The target is a DUF5666 domain-containing protein from Microvirgula.

Target sequence: MLLIAALAGGLALPAQALPPPQAGQLLNVGADAVVAVRLDAVRRDGPSWTIWATVDEVFRAPLRRGDVIQISGFGGDRAPQVGARLVVALERRGAWWSLPSQDQAFPDSPALRAALRRG

Starting binder sequence: MREKIERILAAVDRLDDEEAEEARRFLERLRRENLEDIPPDPDTLEELQRLMRIYVLLVKRGELDEELAEAFEELFEAFGEAAEEARRAA

This is the structural model for those sequences.
């Protein structure tokens, strides 16, 4: 009760004027790539998932819209959904890419993309 | 791995576009050479990009059975292992 009331009261910020905080998280981690992608295929890879995705928009990287990339390192018990649209910050790993942290993948949204373009 | 490459070649032979023709040439090279001896240089990575596009095309058409999917994915994984070994040796 007390904790819930305090968090609600303390978190009433004027957030509508601020860019999505996820944009900063993606841009400031020093990633090798920041891209918006659409998931085309998923396979189990030991304790994690590997995906193949088509690049929809490039914010950072020597990648091009339309490129298909392989990304390892997706966590969680359930497979990422084919057709899902994400914005991800990736580390180069030899011939492919990896997701270093689940905090570097977010659902795609117009606000997030707009913030990343301003960059 | 050679049987997996031949399975991919059979699937690519059924496609009738310029991407398939380039992919066929690359796959024929892979069949002739040991995958371990092919470094992940920019030209080879571009060829892998082409194979990944073909993989996704086959998924979208519903023409990718489990054996063919595994063949592509084993090739992608083996090439990733070769890239890691090349980086470690450098």
């Amino acid at each position: 009760m007390l904790l819930i009331a305090a968090l609600a009261g303390g978190l009433a910020l004027p957030a509508q004027a601020l860019p999505p905080p996820q944009a900063g998280q993606l841009l400031n981690v020093g990633a090798d790539a920041v891209v918006a992608v659409r998931l085309d295929a998923v396979r189990r890879d030991g304790p994690s998932w590997t995906i193949w995705a088509t690049v929809d928009e490039v914010f950072r990287a020597p990648l091009r819209r339309g490129d298909v990339i392989q990304i390892s390192g997706f966590g969680g018990d359930r497979a990422p959904q084919v057709g899902a649209r994400l914005v991800v910050a990736l580390e180069r790993r030899g011939a492919w890419w990896s997701l270093p942290s689940q905090d570097q993948a977010f659902p795609d949204s117009p606000a997030l993309r707009a913030a990343l373009r301003r960059g | 791995m050679r049987e997996k490459i031949e399975r991919i070649l059979a699937a690519v032979d059924r496609l009738d576009d310029e991407e398939a023709e380039e992919a066929r040439r690359f796959l024929e090279r892979l069949r002739r050479e040991n995958l371990e001896d092919i470094p992940p240089d920019p030209d080879t990575l571009e060829e892998l990009q082409r194979l990944m596009r073909i993989y996704v095309l086959l998924v979208k058409r519903g023409e990718l059975d489990e054996e063919l999917a595994e063949a592509f994915e084993e090739l992608f994984e083996a090439f990733g292992e070769a890239a890691e070994e090349a980086r470690r040796a450098a």

All structures and effects described here come from computation, not from experiment.

Problem: For predicted binding, are F to Q at position 76 and E to L at position 77 together an upgrade or a downgrade?

Solution: A downgrade, so the starting binder remains the incumbent, the best design so far. In binder helix 4, F76 grazes target W52, Q70 and W96, and E77 grazes W96. The edited binder cannot be placed reliably. Losing an aromatic ring beside tryptophans may hurt, but neither edit is tested alone.

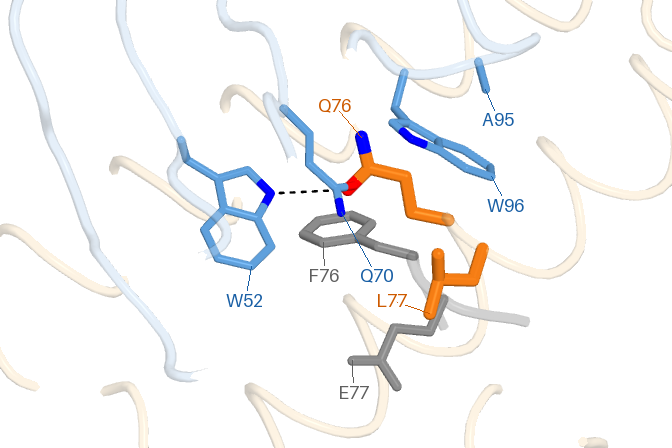
F to Q at position 76 and E to L at position 77 (old side chains gray, new orange) near target W52, Q70 and W96 (blue). Each close-up shows one of several predicted models, with close polar atoms joined by dashes; the text counts only contacts that most of the models share.

Problem: With K to H at position 4, is the binder predicted to hold the target more firmly?

Solution: No, about as firmly, and the incumbent stays. Neither side chain reaches the target consistently from helix 1.

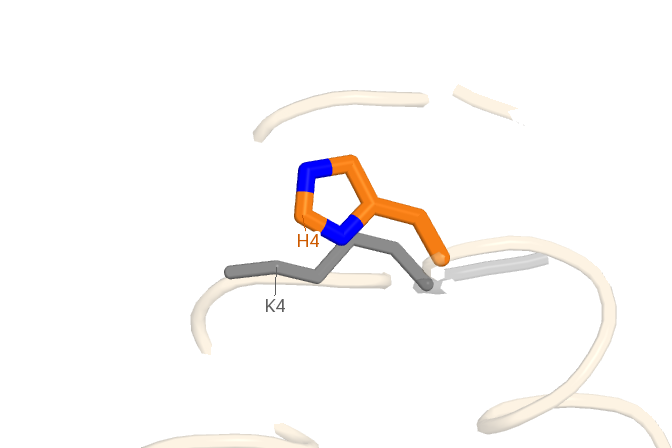
K to H at position 4, with no target residue close enough to draw.

Problem: How does predicted binding shift with E to N at position 46?

Solution: It probably does not shift, and the edit is dropped. In helix 3, a salt bridge to target R64 becomes a hydrogen bond, suggesting the charge is dispensable. Binder E73 gains contact with target W96, while binder M52 and V56 lose target W52 and D40, respectively.

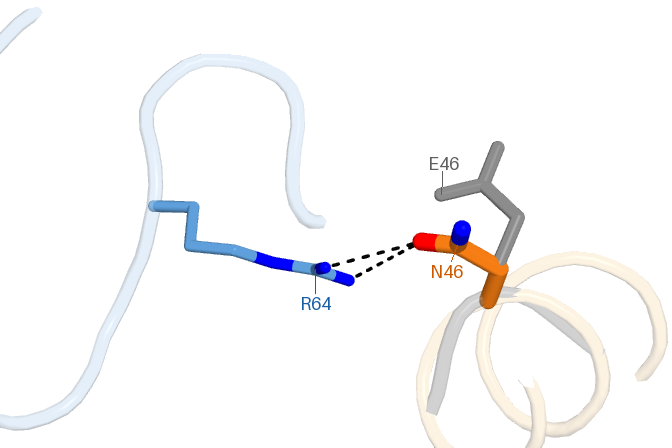
E to N at position 46, beside target R64.

Problem: Is E to D at position 46 a predicted upgrade or downgrade?

Solution: Neither, so the incumbent stands. The shorter acid keeps the salt bridge to target R64.

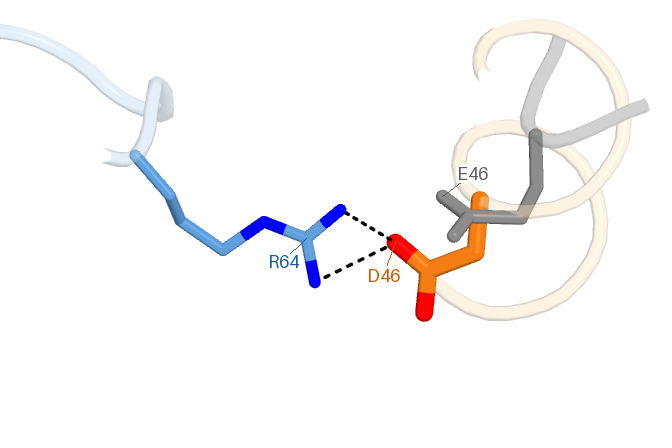
E to D at position 46, beside target R64.

Problem: Do E to R at position 22 and M to R at position 52 give a firmer predicted hold?

Solution: No, a looser one, and both are discarded. Binder E22, in helix 2, has no regular partner, but M52, in helix 3, nestles against target W52, V68, Q70 and W96. No dependable pose emerges afterward. A charge in that largely nonpolar patch is the likelier cause, though the edits are not separated.

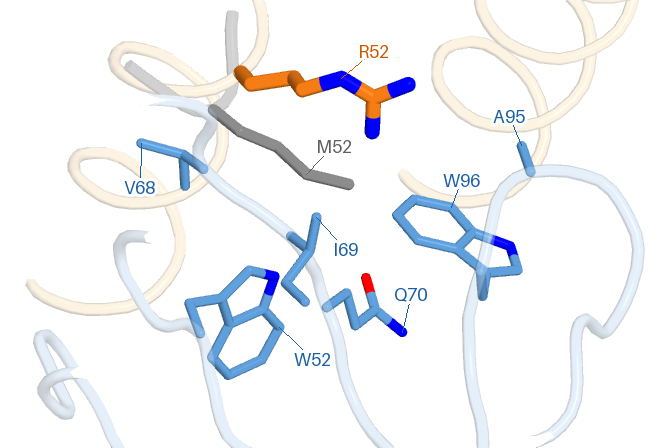
M to R at position 52, among target W52, V68, Q70 and W96.

Problem: How does predicted binding respond to E to D at position 77?

Solution: It probably stays level, leaving the incumbent in place. A glancing contact with target W96 becomes a hydrogen bond, without evident benefit.

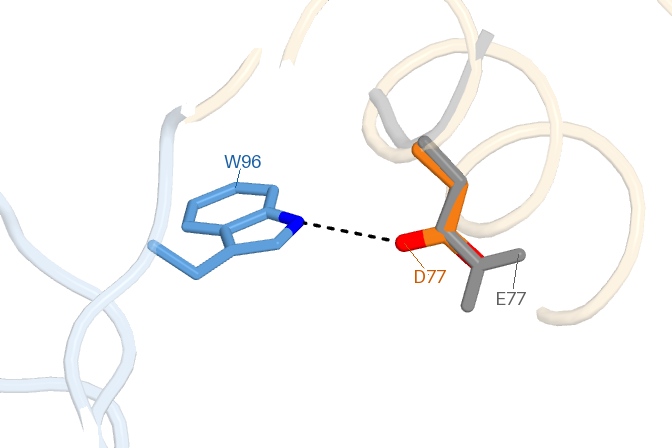
E to D at position 77, beside target W96.

Problem: Is E to G at position 84 an upgrade or a downgrade for predicted binding?

Solution: A sideways move, which is not kept. In helix 4, E84 only brushes target R93, and glycine only brushes G94 and A95 in the same loop, so there seems little to lose.

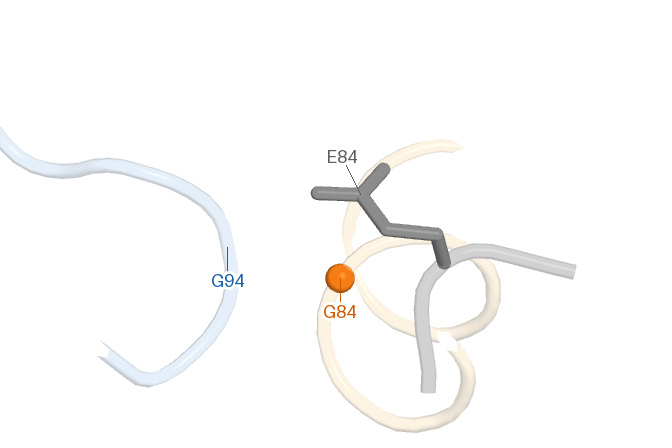
E to G at position 84, near target G94.

Problem: Does L to Q at position 48 make the modelled grip firmer?

Solution: No, it is about as before, and L48 stays. This helix 3 position trades slight contact with target W96 for slight contact with A95. Binder R53 gains a hydrogen bond to the target's G66 backbone, while binder E73 loses its salt bridge to target R43.

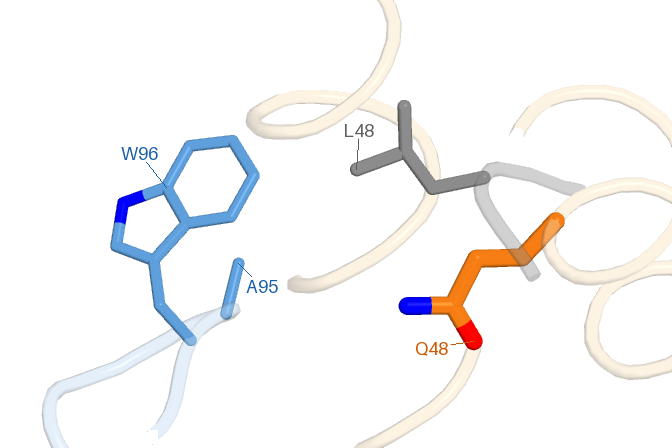
L to Q at position 48, near target A95 and W96.

Problem: How does predicted binding shift with E to D at both positions 81 and 84?

Solution: Probably not at all, so neither is adopted. Position 81, in helix 4, stays unengaged. D84 trades a light touch on target R93 for a hydrogen bond to the G94 backbone, apparently adding little.

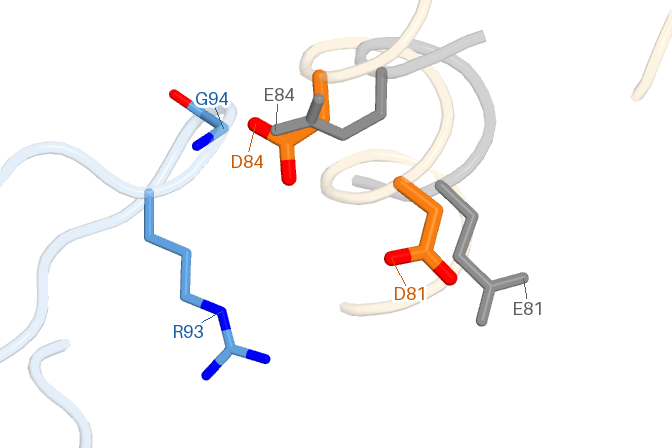
E to D at positions 81 and 84, with target R93 and G94.

Problem: Is E to A at position 81 a predicted upgrade or downgrade?

Solution: Neither, and the incumbent holds. With or without its charge, this position has no lasting target contact.

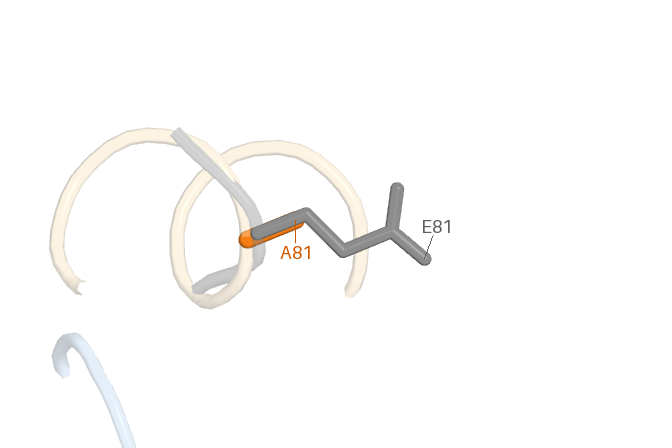
E to A at position 81, with no target residue close enough to draw.

Problem: With M to F at position 52 and F to L at position 79, is the predicted hold firmer?

Solution: No, about the same, and the pair is set aside. Binder F52 keeps target W52, V68 and Q70 but not W96, suggesting the patch tolerates another hydrophobic residue. Position 79, in helix 4, remains uninvolved. Binder E46 loses its salt bridge to target R64, and binder Q49 its hydrogen bond to the V68 backbone.

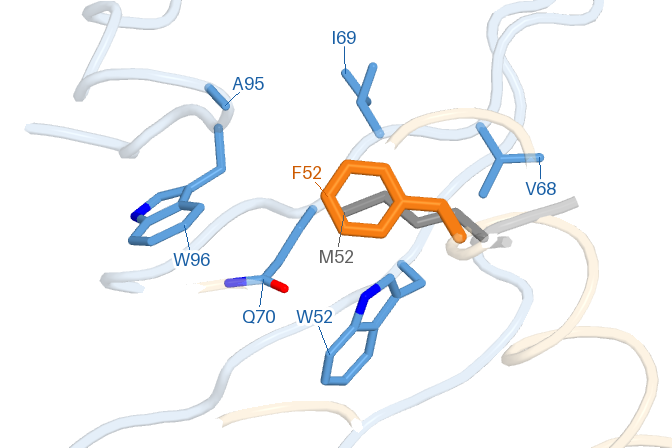
M to F at position 52, among target W52, V68, Q70 and W96.

Problem: What happens to predicted binding with V to T at position 56 and E to L at position 73?

Solution: It likely weakens, so the incumbent stays. V56, in helix 3, rests against target D40. E73, in helix 4, lies against target W52 and R43, forming a salt bridge with the arginine. The variant has no trustworthy pose. Added polarity at 56, the missing acid at 73, or both could be responsible.

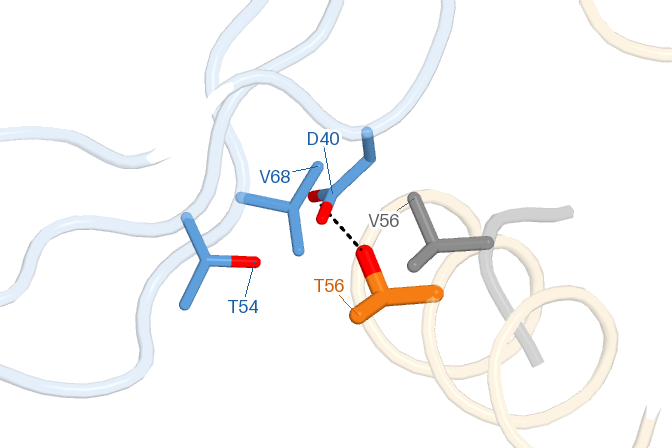
V to T at position 56, near target D40, T54 and V68.

Problem: For predicted binding, is Q to L at position 49 an upgrade or a downgrade?

Solution: A downgrade, and Q49 is retained. From helix 3, glutamine hydrogen-bonds to the target's V68 backbone, which leucine's side chain cannot do, and the pose becomes uncertain. The F52 design loses that bond harmlessly, so the trouble may be a greasy group facing polar backbone.

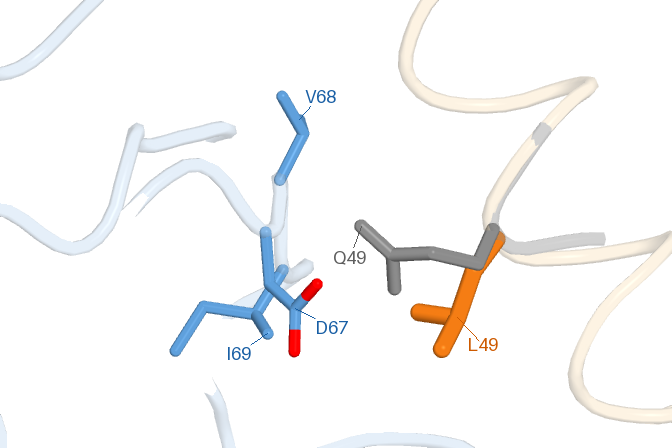
Q to L at position 49, beside target D67, V68 and I69.

Problem: Do T to A at position 44 and G to Y at position 80 tighten the predicted hold?

Solution: Yes, and this design becomes the incumbent. Position 44, in helix 3, has no stable contact either way. In helix 4, G80 merely skims target W96, whereas tyrosine lies against R92, G94 and A95. Binder R53 gains a hydrogen bond to the target's G66 backbone and binder E77 settles against W96, while V56 loses target D40 and E73 loses its bridge to R43. The ring's added surface may help, but neither edit is isolated.

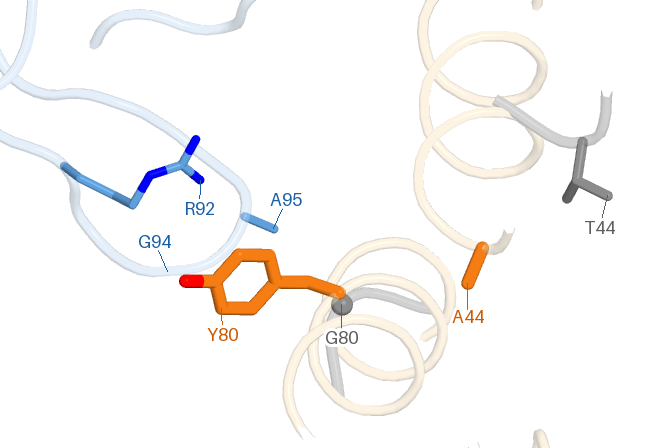
G to Y at position 80 and T to A at position 44, with target R92, G94 and A95.

Problem: How does predicted binding shift with E to D at position 73 and Y to G at position 80?

Solution: It probably strengthens greatly, giving a new incumbent that retains A44. Binder E73 has no consistent partner in the previous incumbent, but D73 forms a salt bridge with target R43. Glycine gives up the tyrosine's contacts and only skims target A95 and W96. Binder L48, M52 and V56 gain target W96, I69 and D40, respectively, while E77 eases off W96. The shorter acid, perhaps with the lost bulk, may seat helix 3 better.

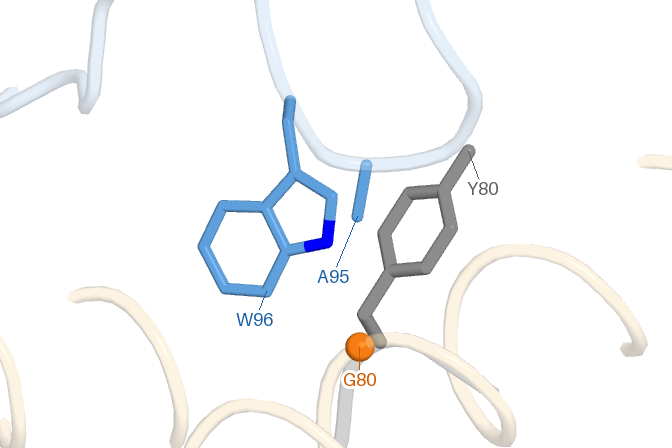
Y to G at position 80, near target A95 and W96.

Problem: Are E to Q at position 77 and E to L at position 84 a predicted upgrade or downgrade?

Solution: A large downgrade, and both are dropped. Binder Q77 presses on target W96, which E77 only grazes, and position 84 moves from target G94 to R92. The pose shifts: binder L48 loses W96, and M52 exchanges target W52 and I69 for W96, while binder Q49 gains V68 and V59 gains W52. Removing acids near an arginine-bearing loop may matter, although the starting binder tolerates G84. Neither edit can be blamed alone.

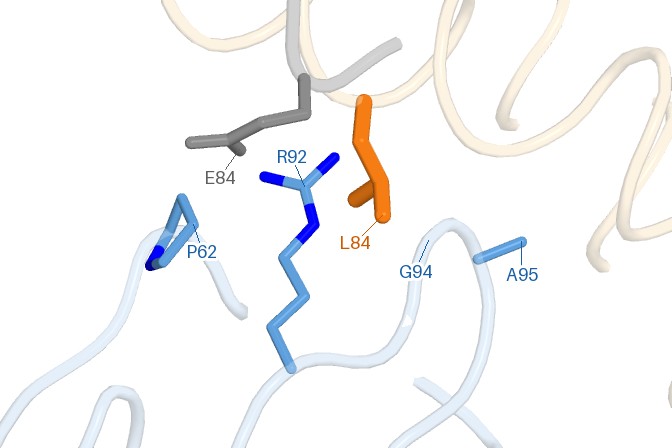
E to L at position 84, near target R92, G94 and A95.

Problem: With V to I at position 56, is the binder expected to hold on more firmly?

Solution: Yes, more firmly, and the edit is kept. Isoleucine touches target D40 and W52 just as valine does, and binder Q49 gains contact with V68. The extra carbon plausibly fills the space more snugly.

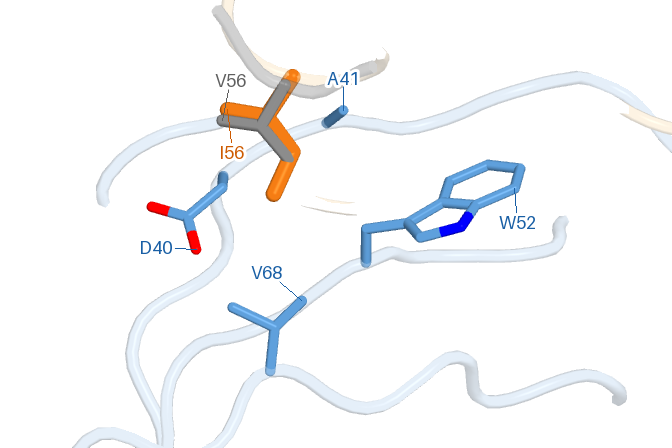
V to I at position 56, among target D40, A41, W52 and V68.

This last design is the best overall, with a confidently modelled interface and far better predicted binding than the start. It carries T to A at position 44, V to I at position 56 and E to D at position 73.

Final binder sequence: MREKIERILAAVDRLDDEEAEEARRFLERLRRENLEDIPPDPDALEELQRLMRIYILLVKRGELDEELAEAFDELFEAFGEAAEEARRAA

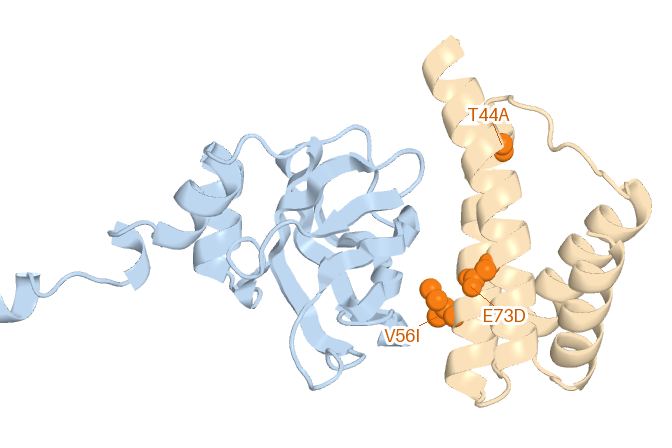
The final complex, with the target pale blue, the binder pale orange and side chains that differ from the start as orange spheres.

The predictions favor a hydrophobic center laid across the target's strands: binder L48 against W96, M52 against W52, V68 and I69, Y55 against W52, V59 against A41, and F76 against both tryptophans. At position 56, isoleucine is preferred to valine.

Around that center, they favor matched polar groups. Binder Q49 and R53 hydrogen-bond to the target backbone at V68 and G66, and Y55 to target R43. Salt bridges join binder D73 to R43, K60 to D40, and E84 to R92, although binder R87 also puts a like charge against R92. Position 80 needs no side chain in this design, and the edits tried at 4, 46 and 81 change little.

The predictions argue against leucine at 49. Less certainly, since these edits come in pairs, they discourage a charge at 52, polar replacements at 56 or 76, leucine at 73, and removing the acids at 77 and 84 together.